# Nanobody variants against the EH domain of C800.10c

A tryptophan, the only one in the domain, sits on a helix beside aromatic and acidic neighbours at this site. The target is the EH domain of the uncharacterized calcium-binding protein C800.10c from Schizosaccharomyces pombe. All structures and binding effects described here are computed rather than measured.

Target sequence: DLTSFCQLFSNVDKAHKGYVSGSEAYSFFLASKLPEDVLAQIWDLSDTNSNGKLNIGEFCISLYLIKLKLSGKELPKVLPSSMLSSVAPL

Starting nanobody (VHH): ELQLVESGGGLVQAGGSLTVSCAASGFTVGDFRMGWSRQAPGKERELVAYIKFGGITIYEDTVKGRFTISRDNAKNTLYLQMNSLKPEDTAMYYCARGGRGGDGHYYWGQGTQVTVSG

Backbone model:
């Protein structure tokens, strides 16, 4: 699942910068049709480096959280350490 | 309607302490990334501290150990306790709520002036 989410990154990061900007991520997040307050929470959880950009691992986290919320589940208040470990090599 | 109203600024002697507050309405402070930024005359606005949705706090290196961000969800208020103040901490301090989709903060207050003399 995480690997397939990371494949979408290259489609959004067309300039191959190694990250997606806030405006690129926001446009992509709006396609989910989730409420904006929920999207703000997903962003806060995903931007683990707190730099206003999402690298490939952080982007994959954001897609997982979007999928989680769309399936009717609650967002965690803090990301599980296992999730952080799985994206750290990226 | 979203509102952020900062207060508690003032003049304080170097080495002193001050707490600034941010009263929020239109949303619950505990549900969002909340932060403080500051802007000194002639300088760019800079992040000072923030508290993430889940409660993790982050501080700029120059204030770490001296400043404490906190929130009181019952009062819907964000605080910044500033200790060991220095003249270089003189700035307009702004409360902010984290924005949707990643370009930093979306809503800002009007600011409260902190002036450190000596």
């Amino acid at each position: 699942d995480l690997t397939s989410f990371c494949q979408l990154f290259s489609n959004v990061d067309k300039a191959h910068k190694g990250y997606v900007s806030g405006s690129e991520a926001y446009s992509f997040f709006l396609a989910s049709k989730l409420p904006e307050d929920v999207l703000a929470q997903i962003w806060d959880l995903s931007d683990t480096n707190s730099n206003g950009k999402l690298n490939i691992g952080e982007f994959c986290i954001s897609l997982y959280l979007i999928k989680l919320k769309l399936s009717g589940k609650e967002l965690p208040k803090v990301l599980p350490s296992s999730m952080l470990s799985s994206v750290a090599p990226l | 309607e979203l509102q952020l109203v900062e207060s508690g600024g003032g003049l304080v002697q170097a080495g002193g302490s001050l707490t600034v507050s941010c009263a929020a309405s239109g949303f619950t402070v505990g549900d969002f990334r909340m932060g403080w930024s500051r802007q000194a005359p002639g300088k760019e606005r800079e992040l000072v501290a923030y508290i993430k949705f889940g409660g993790i706090t982050i501080y700029e290196d120059t204030v770490k150990g001296r400043f404490t961000i906190s929130r009181d969800n019952a009062k819907n208020t964000l605080y910044l306790q500033m200790n060991s103040l220095k003249p270089e901490d003189t700035a307009m301090y702004y409360c902010a709520r984290g924005g949707r989709g990643g370009d930093g903060h979306y809503y800002w207050g009007q600011g409260t002036q902190v002036t450190v003399s000596g």

Residues are numbered sequentially along each chain, not by an antibody scheme. Every mutation is in the binder, and each round is compared with the running best, initially the starting design.

Round 1. R33Y+K52D is strongly disfavored by the calculation. Beforehand, R33 in CDR1 forms salt bridges with target D44 and D47, and K52 in CDR2 hydrogen-bonds to the D44 backbone. The variant has no reliable pose. Removing two positive charges and adding a negative one probably suits this acidic patch poorly.

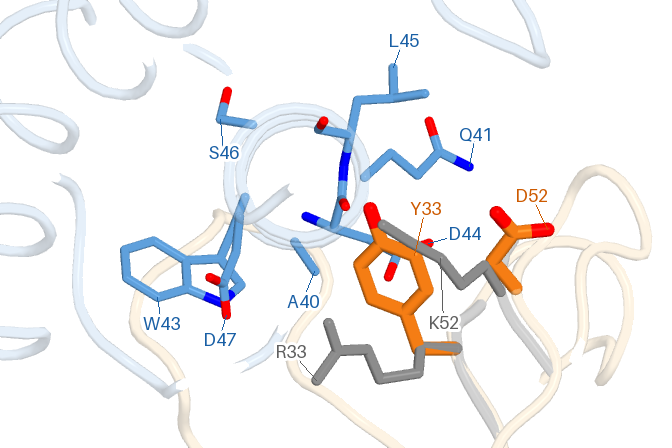
R33Y+K52D overlaid on the earlier pose near target D44 and D47, with old side chains gray, new ones orange and target residues blue. Only one of the repeated predictions is pictured each time, with dashes for its possible hydrogen bonds; a bond that most other predictions lack is treated as absent in the text.

Round 2. With G102L, computed binding goes down. This CDR3 glycine only grazes target G22, W43 and G52, and the leucine variant cannot be placed with confidence. The loop may need glycine's small size or backbone freedom.

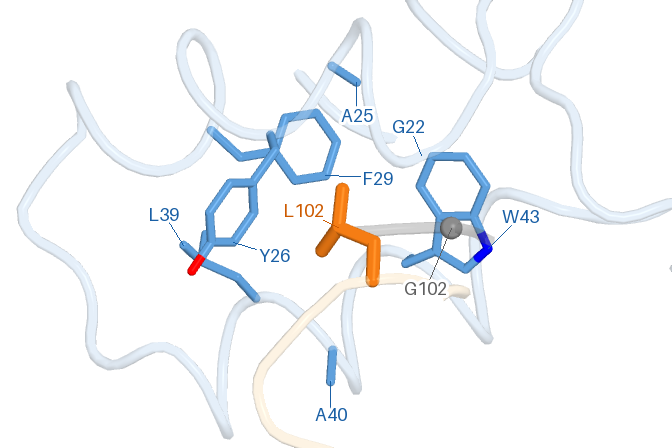
G102L near target G22, Y26, F29 and W43.

Round 3. F32Y+F53I makes the modelled interaction much weaker. F32 in CDR1 rests against target D37 and A40, while F53 in CDR2 lies against Q41, L45 and K77. One ring gains a hydroxyl and the other gives way to a smaller, branched side chain. No dependable pose results, and this round cannot separate the two effects.

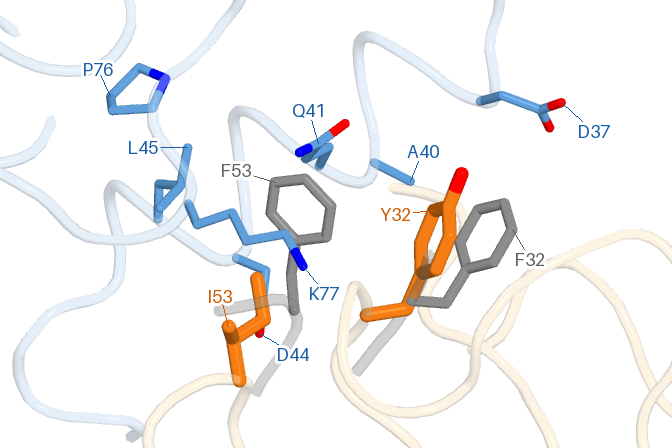
F32Y+F53I with target D37, A40, Q41, L45 and K77.

Round 4. The F32P variant is expected to be a far weaker binder. Proline removes the ring that meets target D37 and A40 and restricts the CDR1 backbone. Either could be responsible, as the variant's position is uncertain.

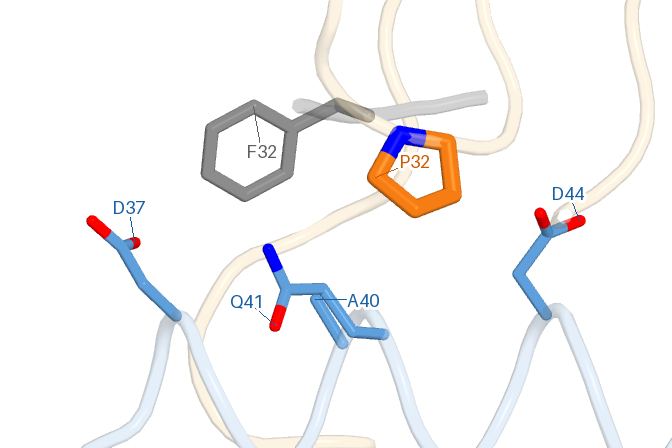
F32P overlaid on the earlier pose, beside target D37, A40 and Q41.

Round 5. Computed binding drops sharply with F32Y+G102P. The pair alters both the ring against target D37 and A40 and the glycine near W43, leaving no trustworthy pose. The added hydroxyl or a stiffer CDR3 could each contribute.

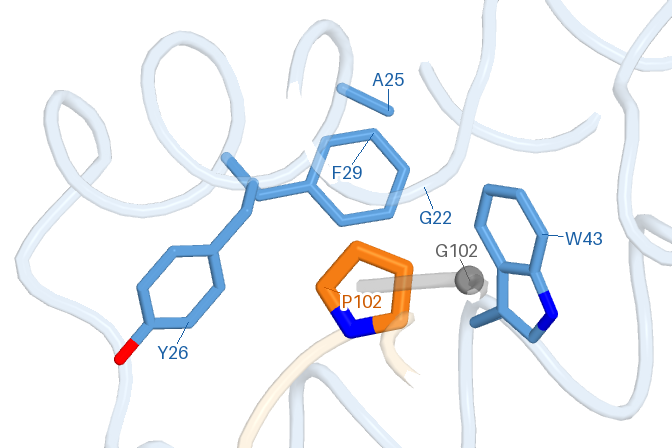
G102P near target G22, Y26 and W43.

Round 6. F53I alone is heavily disfavored by the calculation. The phenylalanine reaches target Q41, L45 and K77, and its backbone hydrogen-bonds to D44. The isoleucine variant finds no clear placement, suggesting that this version of the interface depends on the ring's broad contact.

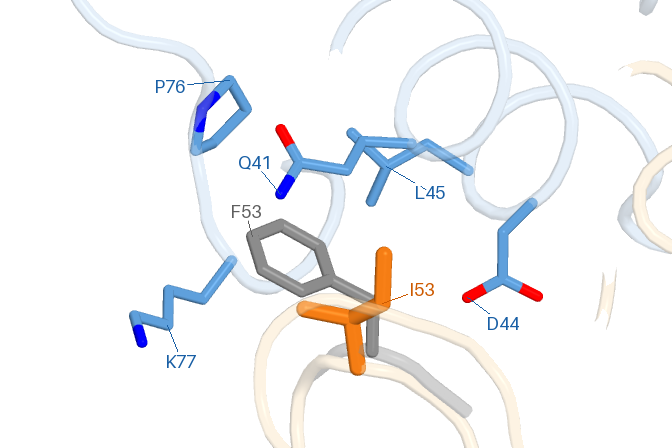
F53I overlaid on the earlier pose, beside target Q41, D44, L45 and K77.

Round 7. G102I weakens the modelled interaction. As with leucine, a bulky side chain replaces a glycine that skims target G22, W43 and G52, and the pose becomes uncertain. Crowding or lost flexibility is again plausible.

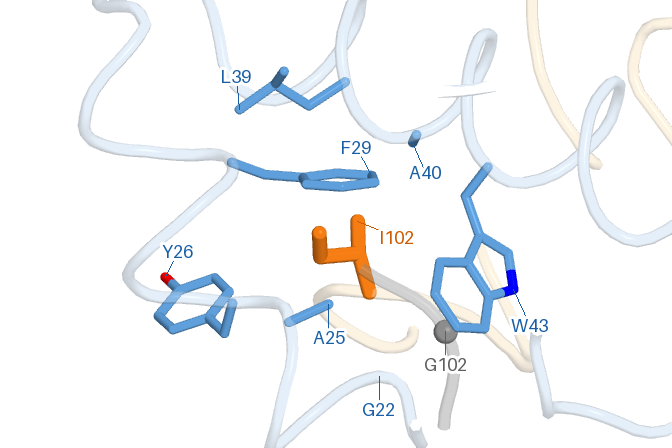
G102I near target G22, Y26, F29 and W43.

Round 8. With R100I, computed binding goes up. The CDR3 arginine forms a salt bridge with target E36 and a hydrogen bond with Y26, whereas isoleucine nestles among Y26, F29, L39 and W43. Elsewhere, binder H105 gains contact with target Y26, and binder R33 loses its salt bridge to D47. Burying a nonpolar side chain in this hydrophobic pocket appears to outweigh the lost polar bonds. The variant becomes the running best.

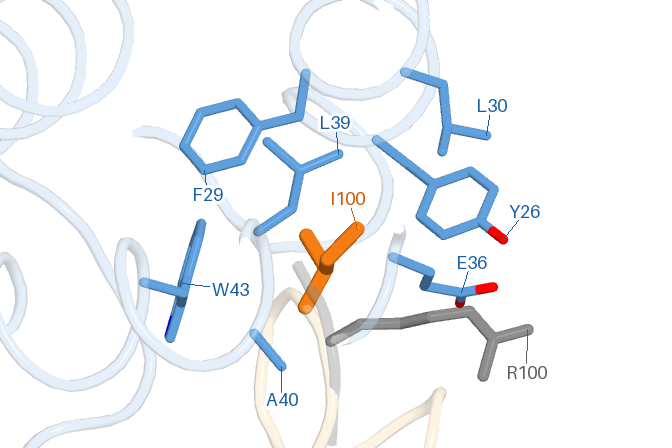
R100I among target Y26, F29, E36, L39 and W43.

Round 9. G101N is disfavored by the calculation. The CDR3 glycine lightly brushes target G22 and W43, while asparagine sits against G22. That closer contact does not explain the decline, though the turn may prefer glycine's flexibility.

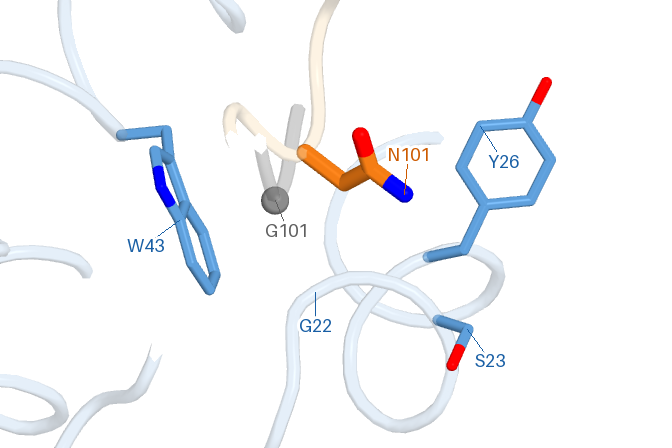
G101N near target G22, S23, Y26 and W43.

Round 10. R97L+G99Q is expected to give a much weaker binder. In CDR3, leucine cannot keep the salt bridge from R97 to target D37, and glutamine adds bulk where G99 just reaches target A40 and W43. No reliable pose emerges, and either mutation may bear the cost.

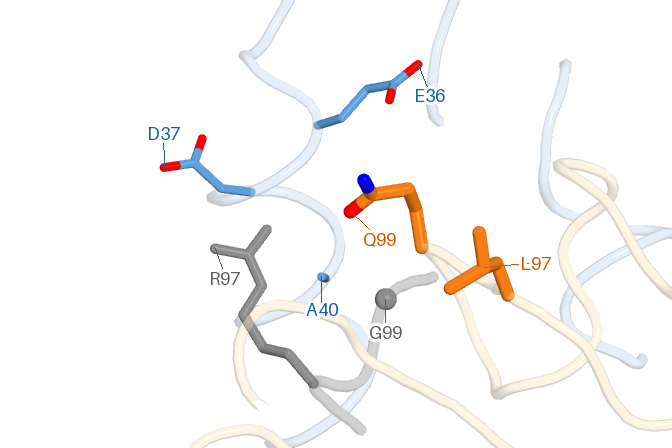
R97L+G99Q with target E36, D37 and A40.

Round 11. The modelled interaction gets weaker with D31Y. This CDR1 position hydrogen-bonds to target Q41 through its backbone both before and after, so the contacts leave the loss unexplained.

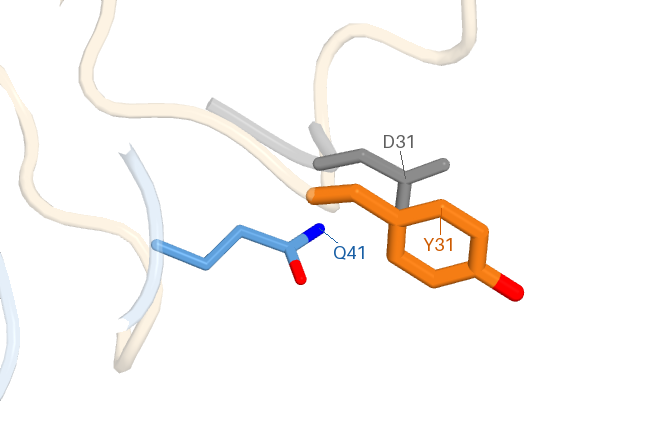
D31Y beside target Q41.

Round 12. K52A+H105K sends computed binding far down. In the running best, K52 hydrogen-bonds to target S50 and the backbones of D44 and D47, while H105 in CDR3 leans on target Y26. The variant has no settled pose. Losing the lysine's hydrogen bonds is a likely cost, but replacing the histidine ring may also matter.

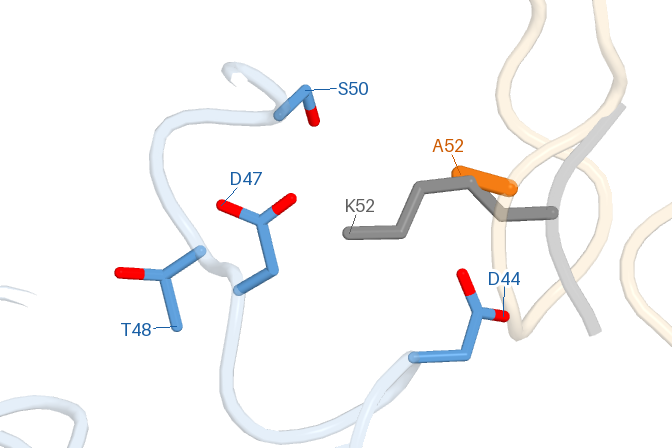
K52A overlaid on the earlier pose, beside target D44, D47 and S50.

Round 13. The calculation strongly disfavors D31Y+R33K. Y31 keeps the backbone bond to target Q41. K33 still touches target D44 but lacks arginine's salt bridge, and binder I58 loses contact with target S50. The drop exceeds that for D31Y alone, suggesting that lysine's charge is no substitute for arginine's reach and shape.

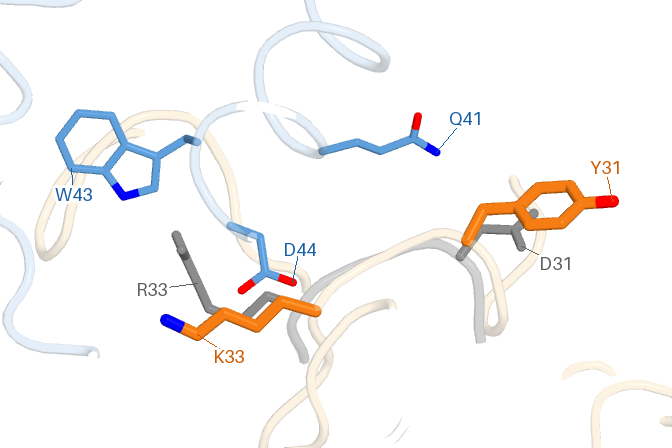
D31Y+R33K with target Q41, W43 and D44.

Round 14. K52T lowers computed binding. Threonine makes only glancing contact with target D44 and S50, without lysine's hydrogen bonds to D44, D47 and S50. It is probably too short to reach these partners.

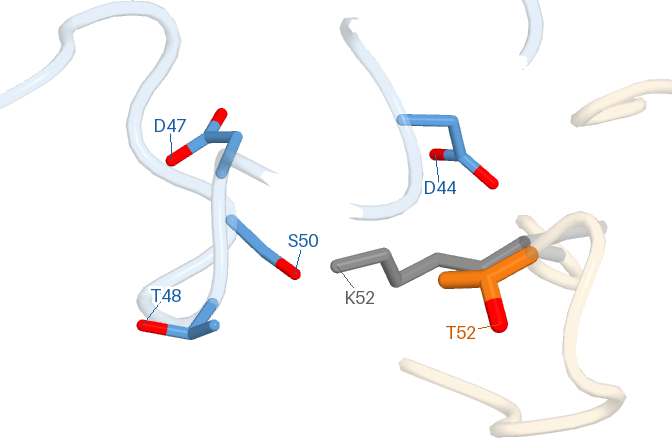
K52T near target D44, D47, T48 and S50.

Round 15. With R33Y alone, the modelled interaction becomes far weaker. Tyrosine cannot reproduce the salt bridge to target D44, and the variant cannot be positioned reliably. Together with the lysine result, this points to a preference for arginine's guanidinium group here.

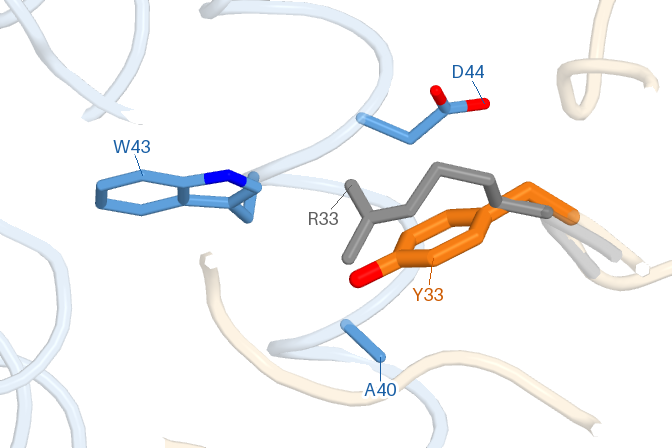
R33Y near target A40, W43 and D44.

Round 16. F53I+I56R is favored by the calculation. In CDR2, I56 has no consistent target contact, whereas R56 hydrogen-bonds to target S50. I53 keeps the backbone bond to target D44 and the contact with L45, trading K77 for packing against Q41 and D44. Salt bridges appear from binder D31 to target K77 and from binder K52 to target D44, although K52 loses its hydrogen bond to S50. Since F53I alone fares badly in round 6, its effect seems to depend on context, perhaps R56 or I100. Both mutations join the running best.

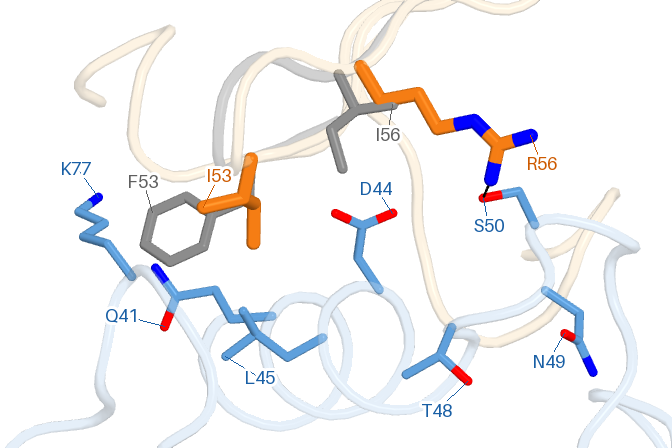
F53I+I56R with target Q41, D44, L45, S50 and K77.

Round 17. The Y50W+K52H variant is expected to be a weaker binder. In CDR2, W50 lies against target S50 but lacks tyrosine's hydrogen bond to its backbone. H52 hydrogen-bonds to target D44 and S50, giving up lysine's salt bridge and its bonds to the D44 and D47 backbones. Binder R33 regains a salt bridge with D44, and binder I53 exchanges target L45 for K77. The new contacts apparently fail to repay those lost, and the running best stands.

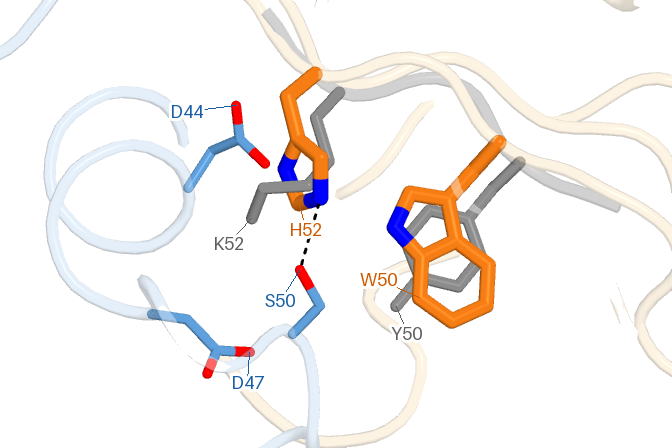
Y50W+K52H with target D44, D47 and S50.

The best design overall comes from round 16 and carries F53I+I56R+R100I. It is expected to be a much stronger binder than the start, and its interface is predicted with moderate confidence.

Final sequence: ELQLVESGGGLVQAGGSLTVSCAASGFTVGDFRMGWSRQAPGKERELVAYIKIGGRTIYEDTVKGRFTISRDNAKNTLYLQMNSLKPEDTAMYYCARGGIGGDGHYYWGQGTQVTVSG

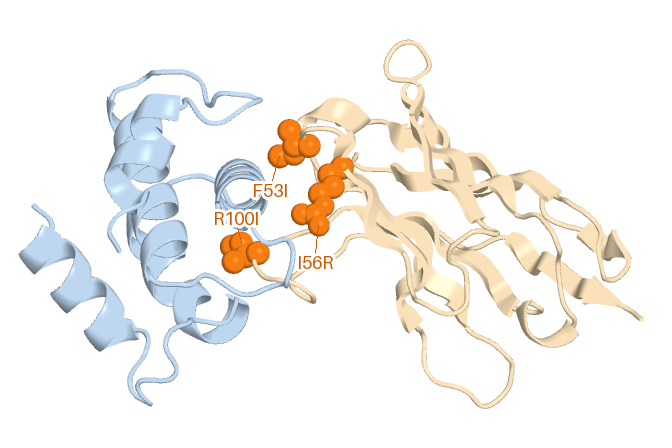
The final complex, with the target pale blue, the binder pale orange and side chains that differ from the start as orange spheres.

The predictions favor a binder that serves two kinds of surface. The target pocket around Y26, L39 and W43 prefers nonpolar isoleucine to arginine at binder position 100, with binder H105 alongside. The polar stretch from target D44 to S50 favors long basic side chains and hydrogen-bond donors: the binder's R33, K52 and Y50, plus R56, which is tested only together with I53. Position 53 supplies hydrophobic contact with target L45, with the choice of residue depending on context. Near target D37 and Q41, the best design keeps binder D31, F32 and R97, although R97 is never varied alone.

The calculations argue against replacing R33, even with lysine, against shortening K52 or reversing its charge, and against tyrosine at 31 or proline at 32. They also favor leaving CDR3 positions 101 and 102 as glycine, despite the hydrophobic target residues nearby.